The target is a DUF5071 domain-containing protein from an unclassified Bradyrhizobium.

Target sequence: MSERVTTKEQFFKLLLAAFPAQPEPARFFWREDRHDDDYEFRQDLLRLAGRQWTEIKIGDWTMVGRIGHTRELLEPATFLYYLPLLMLGAIDDPGYLDWALEAIVPLGRDRQPKSKWWMELLETISPDQIGILHDFLAFVRKNLLPVQETFVVTQEEVLTSEAEAFWDKLRASTTARTKR

Starting binder sequence: MSRREKLEARLRELRSEWRDSIRRFRIVMRRIILDFRITGNEEFFKLASYLAIGRFIRESLYYIYRIGRIIRALQ

A model of the two together, with the target as the first chain:
Amino acid sequence: MSERVTTKEQFFKLLLAAFPAQPEPARFFWREDRHDDDYEFRQDLLRLAGRQWTEIKIGDWTMVGRIGHTRELLEPATFLYYLPLLMLGAIDDPGYLDWALEAIVPLGRDRQPKSKWWMELLETISPDQIGILHDFLAFVRKNLLPVQETFVVTQEEVLTSEAEAFWDKLRASTTARTKR
Amino acid sequence: MSRREKLEARLRELRSEWRDSIRRFRIVMRRIILDFRITGNEEFFKLASYLAIGRFIRESLYYIYRIGRIIRALQ
Repeated sequence: MSERVTTKEQFFKLLLAAFPAQPEPARFFWREDRHDDDYEFRQDLLRLAGRQWTEIKIGDWTMVGRIGHTRELLEPATFLYYLPLLMLGAIDDPGYLDWALEAIVPLGRDRQPKSKWWMELLETISPDQIGILHDFLAFVRKNLLPVQETFVVTQEEVLTSEAEAFWDKLRASTTARTKR
Repeated sequence: MSRREKLEARLRELRSEWRDSIRRFRIVMRRIILDFRITGNEEFFKLASYLAIGRFIRESLYYIYRIGRIIRALQ
């Protein structure tokens, strides 16, 4: 298991390297989102616009709603630009951990990336950024999840397990396609 | 549907969601407390409680914010 991230300060340095604060995203809202009933969420999301992810608190995003349900209002590249604030924010305040974890997996019980938005996200995310997601999940499991001598399974444990499975499965699937 | 009717419907929806959040929090906390009474696992109790309470406070602040906006818009 990777142990390269042992402090929040070490994690922040890795985030800056994989998710540069500049240039800021050229396009903010998802060009194919046509839901007029979402305009209030779009107005609240404008609180992120024109600000670097290093200047924003995770609370500013969560005032719009559950991150996993509102992320697709953004261009995939724009969501990726702001993604480090979710990971860092959840480390700072684990009360946001469930929403940060939900934000990095597809919605739905099967966790399948079915939408055009998800396909574009997966084409856009870099190997370094995927590595950071693995580091985040390892940090969460080691430092933020309760130990196992219990009969209660937390929501955060379920989401962490689902996120681990999704990103590991994607890597395995990519390797299989290359060998064909 | 009129703007007032849409706002009133959204207000009812948000109140219902917040009630569900409170219900889930109560259930989760009862389970965490029962687990501690049975196992004595202090580390699990502290971390699981911290996560559950933090989540509930965050969700409640969200609902207070959104409900407040709608109430102001109705006036």

All structures and binding outcomes here are computed predictions, and none comes from an experiment.

## Design 1

The binder takes F to N at position 44, G to E at 54 and R to I at 58, and scores far below the starting design, which remains the baseline. No reliable pose emerges. In the baseline, F44 lies against target P146, T150, V152 and T154, and R58 against target G95 and Y96. A small amide probably cannot replace the ring, and glutamate may crowd target G95, but the three effects cannot be separated.

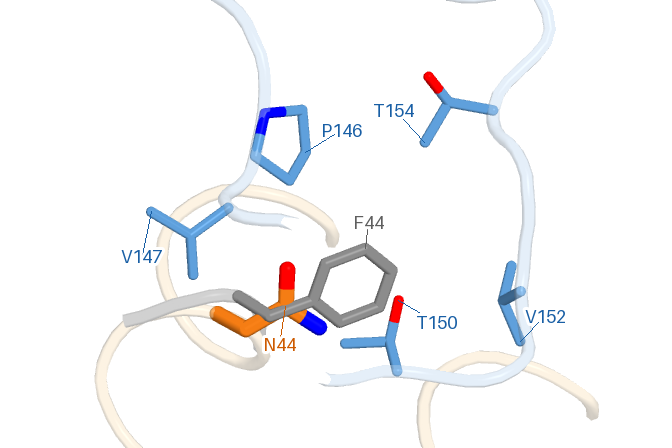
F to N at position 44 near target P146, T150, V152 and T154, overlaid on the baseline pose, with the old side chain gray, the new one orange and target residues blue. Throughout, dashed lines are the polar contacts of just the one model drawn; the description keeps to bonds found in a majority of the models.

## Design 2

With D to N at position 35 and L to T at 47, computed binding goes up, and both substitutions are kept. N35, in the binder's first helix, still rests on target T150, F151 and V152, though the hydrogen bond to the F151 backbone is lost. T47, in the second helix, meets target P146 as leucine did. Shedding a negative charge may help beside an acidic target, but the contacts show no clear cause.

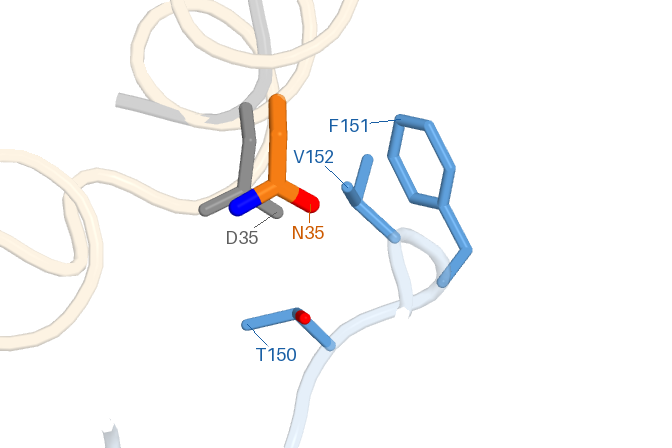
D to N at position 35, with target T150, F151 and V152.

## Design 3

I to V at position 38 and L to W at 51 rank far lower than the baseline and are dropped. V38 still touches target F151. W51 keeps leucine's contacts with target P94 and E156 and adds L97, L144, L145 and P146. Meanwhile binder F44, Y50 and Y62 lose target T150, P94 and M63, respectively. Broader contact at one position may come at a cost elsewhere.

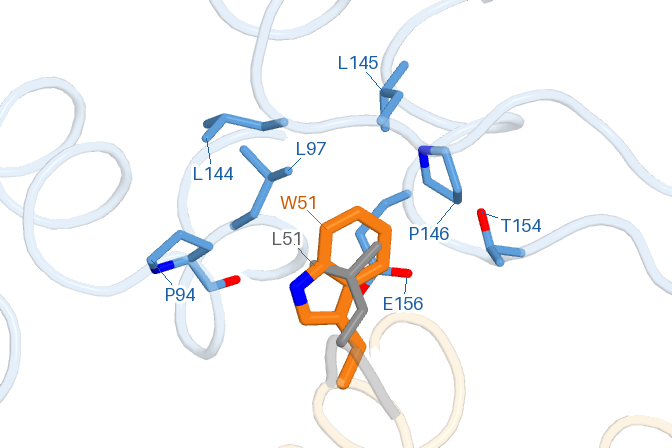
L to W at position 51, with target P94, L97, L144, L145, P146 and E156.

## Design 4

Predicted affinity falls sharply with F to M at position 44 and E to D at 59, so the baseline stands. The pose shifts, and M44 retains only target V152 of the ring's partners. D59 pairs with target R66, whereas E59 sat near the like charge of target D98. Binder T47, Y50 and L51 lose their contacts with target P146 and P94, suggesting that the new salt bridge is poor compensation for displaced packing.

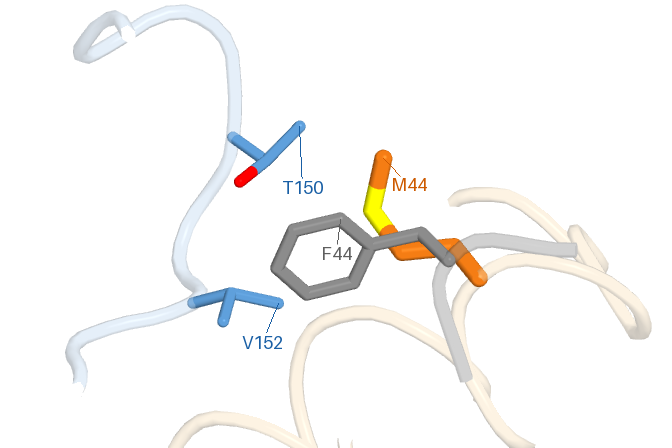
F to M at position 44, with target T150 and V152 and the old binder overlaid on the new pose.

## Design 5

L to W at position 51, G to S at 54 and L to A at 61 score above the baseline, and all are carried forward. W51 hydrogen-bonds to the backbone of target P94 and lies against L97, L145, P146, T154 and E156. S54 adds a backbone hydrogen bond at target G95, while position 61 still only grazes target M63. An indole suits a greasy site with an available carbonyl. Yet W51 also appears in design 3, so any benefit seems to depend on the accompanying residues.

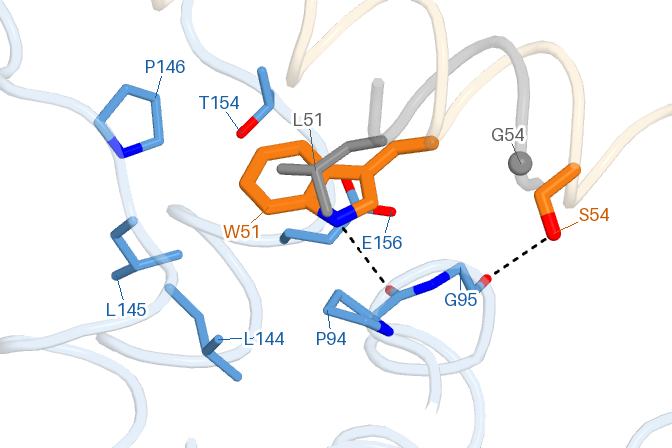
L to W at position 51 and G to S at 54, with target P94, G95, L145, P146 and E156.

## Design 6

The combination of S to T at position 2, R to A at 37 and R to K at 66 is superior by the score and becomes the baseline. Positions 2 and 37 make no lasting target contact before or after. K66 keeps arginine's salt bridge to target E40, gives up F41, and gains a bridge to D44 and a hydrogen bond to the V64 backbone. Binder S54 loses its hydrogen bond. Lysine's compact charge plausibly fits this acidic site, though it is not tested alone.

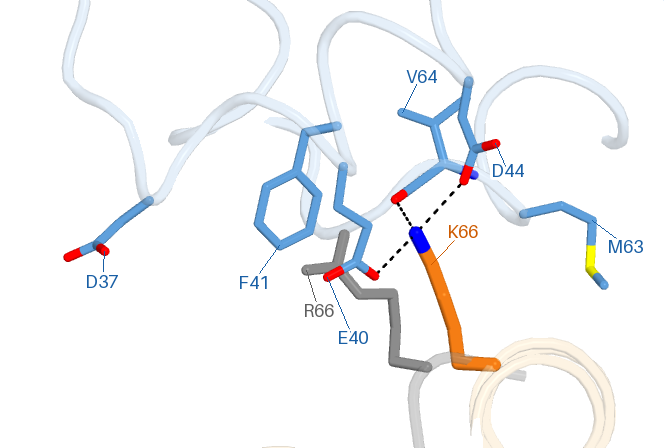
R to K at position 66, with target E40, F41, D44 and V64.

## Design 7

After R to K at position 10, F to Y at 44 and Y to H at 62, computed binding goes down steeply, and none is kept. The binder has no dependable placement. In the baseline, R10 pairs with target E40, F44 sits among P146, E149, V152 and T154, and Y62 covers M63, V64 and G65. An added hydroxyl at 44 or a smaller, more polar ring at 62 could spoil a close fit.

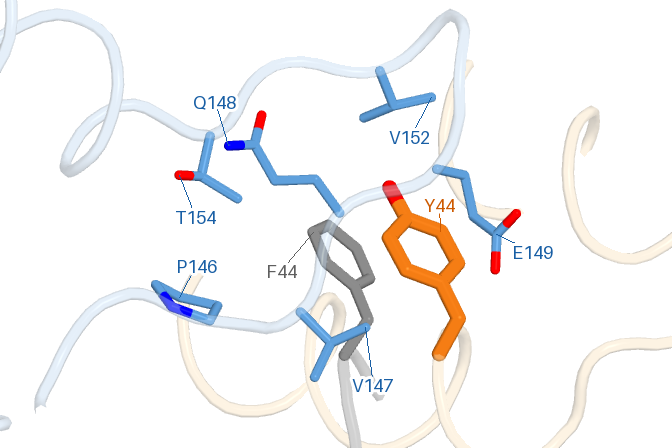
F to Y at position 44, with target P146, E149, V152 and T154.

## Design 8

N to Q at position 35, Y to E at 65 and R to Y at 69 are far inferior by the score, leaving the baseline in place. The pose is uncertain. Previously, N35 touched target E149 and V152, Y65 hydrogen-bonded to target R47 and lay on M63, and R69 paired with target D44. Adding an acid and removing a base near D44 is probably unfavorable.

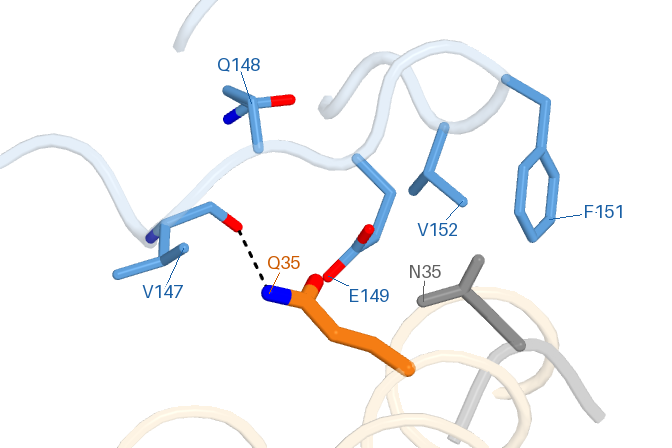
N to Q at position 35, with target E149, F151 and V152.

## Design 9

A design with R to M at position 10, E to L at 43 and R to Y at 55 ranks much lower and is set aside. It yields no trustworthy complex. E43 only brushed target P146, but R10 paired with target E40, and R55 with D98 and E156. Neither methionine nor tyrosine can supply those salt bridges.

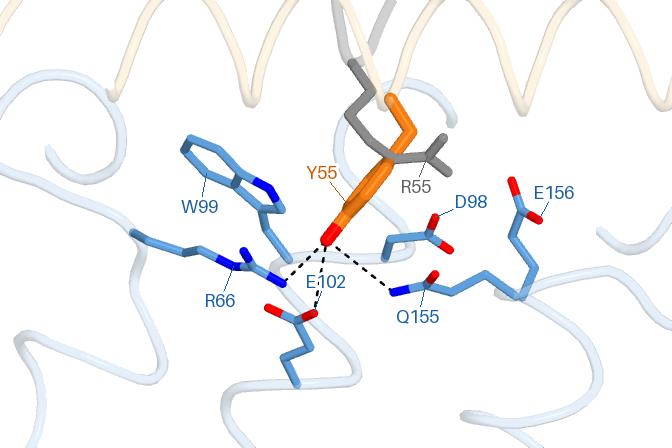
R to Y at position 55, with target D98 and E156.

## Design 10

I to R at position 32, I to V at 38 and Y to D at 50 score well below the baseline, which is retained. R32 gains a salt bridge with target E149, but V38 now scarcely reaches target F151. D50 loses tyrosine's hydrogen bond to target D93 and its contact with G95. A short acid is a poor partner for aspartate and may contribute to the drop.

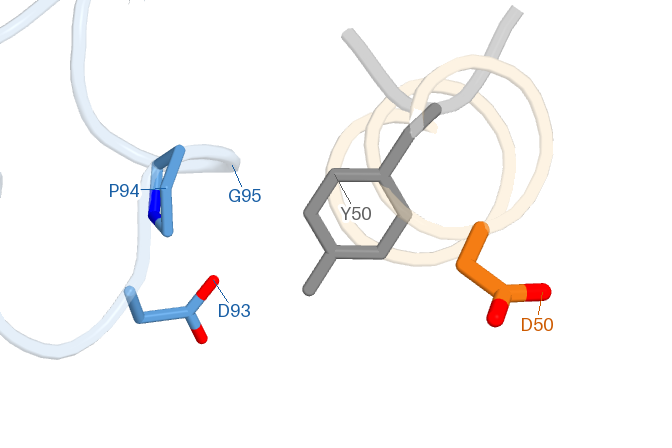
Y to D at position 50, with target D93, P94 and G95.

## Design 11

Predicted affinity falls a long way on changing R to T at position 55 and Y to I at 65, and both are discarded. No convincing pose remains. Threonine lacks the charge and reach to bridge target D98 and E156, and isoleucine cannot hydrogen-bond to target R47. Either loss could be responsible.

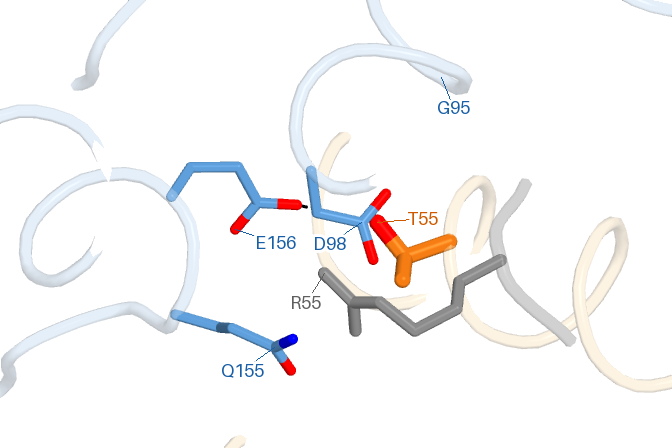
R to T at position 55, with target D98 and E156.

## Design 12

With I to V at position 38, S to G at 54 and Y to Q at 65, the design ranks far lower and is not adopted. V38 still meets target F151, but G54 loses target G95. Q65 stays on target M63 and trades the hydrogen bond to R47 for one to the M63 backbone. Binder R58 swaps target D98 for D93. All three designs carrying V38 fare badly, though it never appears alone.

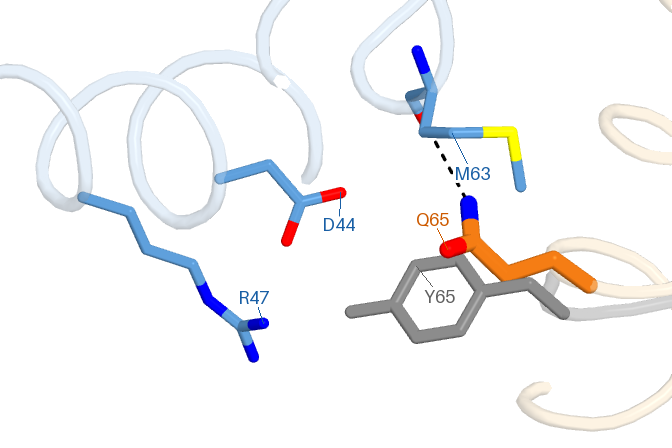
Y to Q at position 65, with target D44, R47 and M63.

## Design 13

R to Q at position 31, Y to A at 62 and K to I at 66 send computed binding far down, and the baseline holds. The binder's position is unresolved. R31 hardly touched target V152, so the other substitutions are likelier causes. Alanine removes the ring covering target M63 to G65, and isoleucine removes the charge serving target E40 and D44.

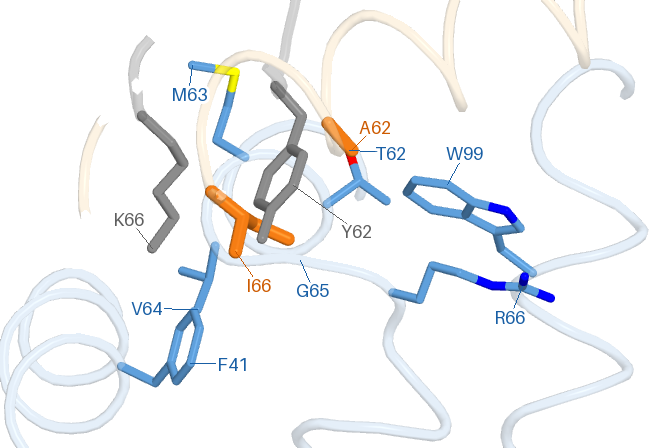
K to I at position 66 and Y to A at 62, with target F41, M63, V64 and G65.

## Design 14

The pair F to A at position 44 and W to F at 51 is greatly inferior by the score and is left behind. A44 touches only target T150. F51 keeps target L97 and E156 but loses L145, P146, T154 and the hydrogen bond to P94. Binder N35 and N41 also let go of target E149. Shrinking both side chains appears to leave this nonpolar region underfilled.

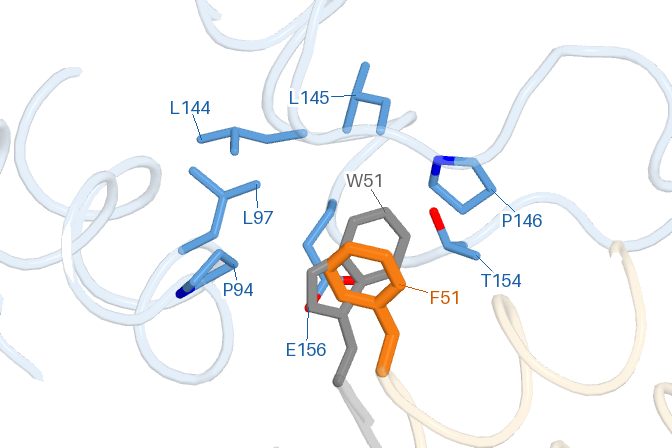
W to F at position 51, with target P94, L97, L145, P146, T154 and E156.

## Design 15

Y to M at position 50, R to E at 55 and Y to K at 65 score far below the baseline and go no further. There is no credible pose. The tyrosine hydroxyls that served target D93 and R47 are gone. In the baseline geometry, E55 would face target D98 and E156, and K65 would face target R47, so repulsion is plausible at both sites.

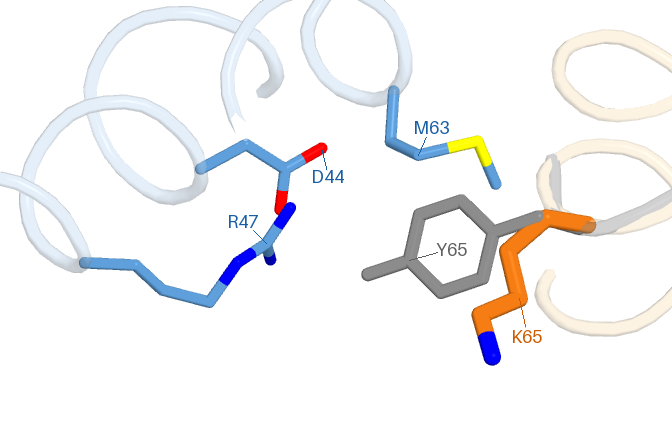
Y to K at position 65, overlaid on the baseline pose, with target D44, R47 and M63.

## Design 16

For R to H at position 31, R to M at 55 and Y to P at 65, predicted affinity falls heavily, and the baseline is unchanged. No placement can be trusted. Position 31 had little contact to lose. Methionine offers length but no charge to target D98 and E156, while proline removes the ring from target M63 and may distort the binder's second helix.

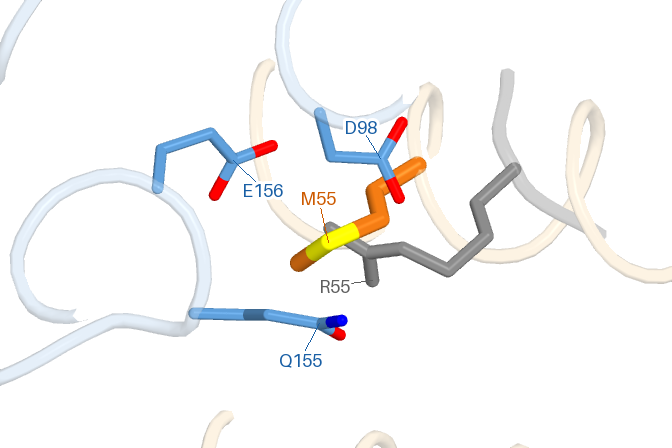
R to M at position 55, with target D98 and E156.

## Design 17

A to E at position 48 and R to H at 55 rank much lower, and neither is retained. Again the pose is unreliable. Glutamate brings bulk and charge where alanine just grazed target T154. Histidine, short and mostly neutral, is unlikely to span target D98 and E156.

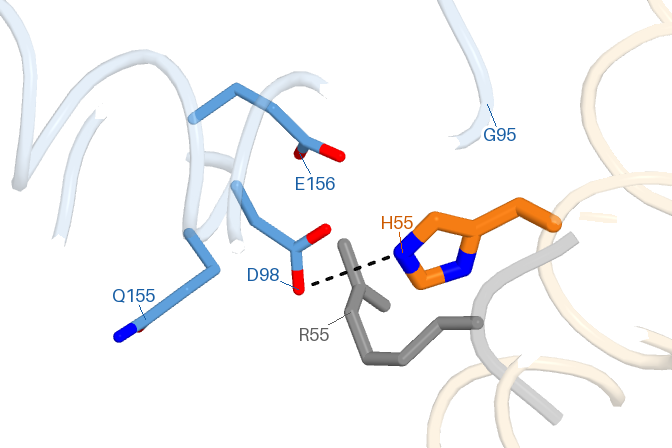
R to H at position 55, with target D98 and E156.

## Design 18

Computed binding goes down, though less severely, with R to D at position 10, N to A at 35 and A to Q at 61, and the baseline stays. D10 loses the salt bridge to target E40, as does binder K66. A35 keeps target V152 and exchanges E149 for F151, while Q61 barely reaches target M63. A pose survives charge reversal at 10, suggesting that the other substitutions matter more in designs 7 and 9.

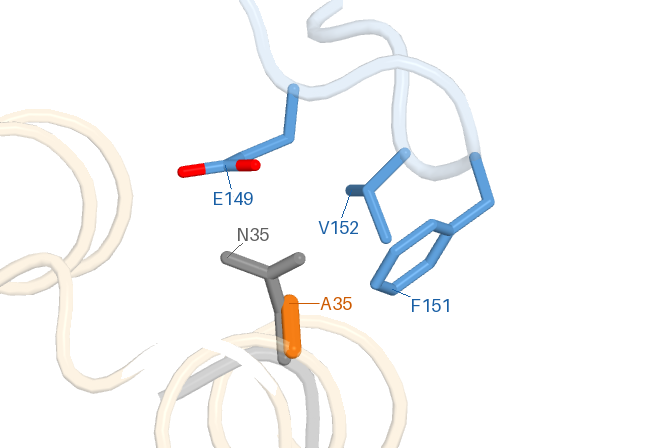
N to A at position 35, with target E149, F151 and V152.

## What the predictions favor

The best binder is design 6, which combines the substitutions of designs 2, 5 and 6. It scores far above the start, and its interface is predicted with confidence.

Final sequence: MTRREKLEARLRELRSEWRDSIRRFRIVMRRIILNFAITGNEEFFKTASYWAISRFIRESAYYIYKIGRIIRALQ

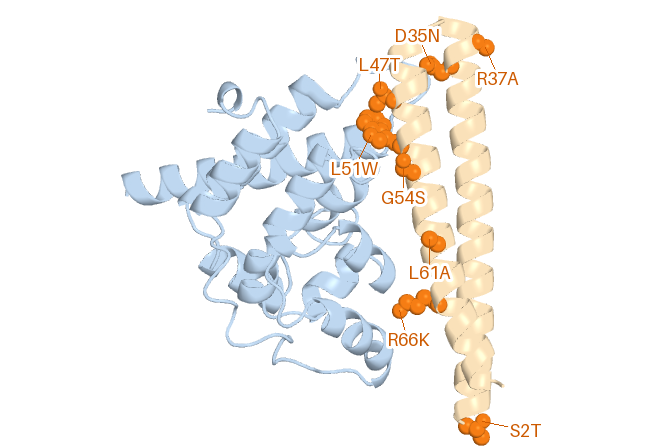
The final complex, with the target pale blue, the binder pale orange and side chains that differ from the start as orange spheres.

The predictions favor a second helix that combines aromatic packing with well-placed positive charge. Binder F44 and W51 cover the target surface around P146 and T154, with W51 also hydrogen-bonding to the P94 backbone. Y62 covers target M63 to G65, while Y50 and Y65 offer hydroxyls to target D93 and R47. Small residues at 47 and 54 fit against target P146 and G95, and N35 and I38 in the first helix meet the loop from target E149 to V152.

Long basic side chains suit the target's acids: R55 for D98 and E156, R58 for D98, K66 for E40 and D44, R69 for D44, and R10 for E40.

Every design replacing F44, R55, Y62 or Y65 scores far lower, and each replacement of R55 comes with the loss of a reliable pose. Because substitutions always come in groups, these assignments remain inferences. The predictions argue against shrinking the aromatics or I38, placing acids opposite the target's acids, and trading established packing for a new salt bridge.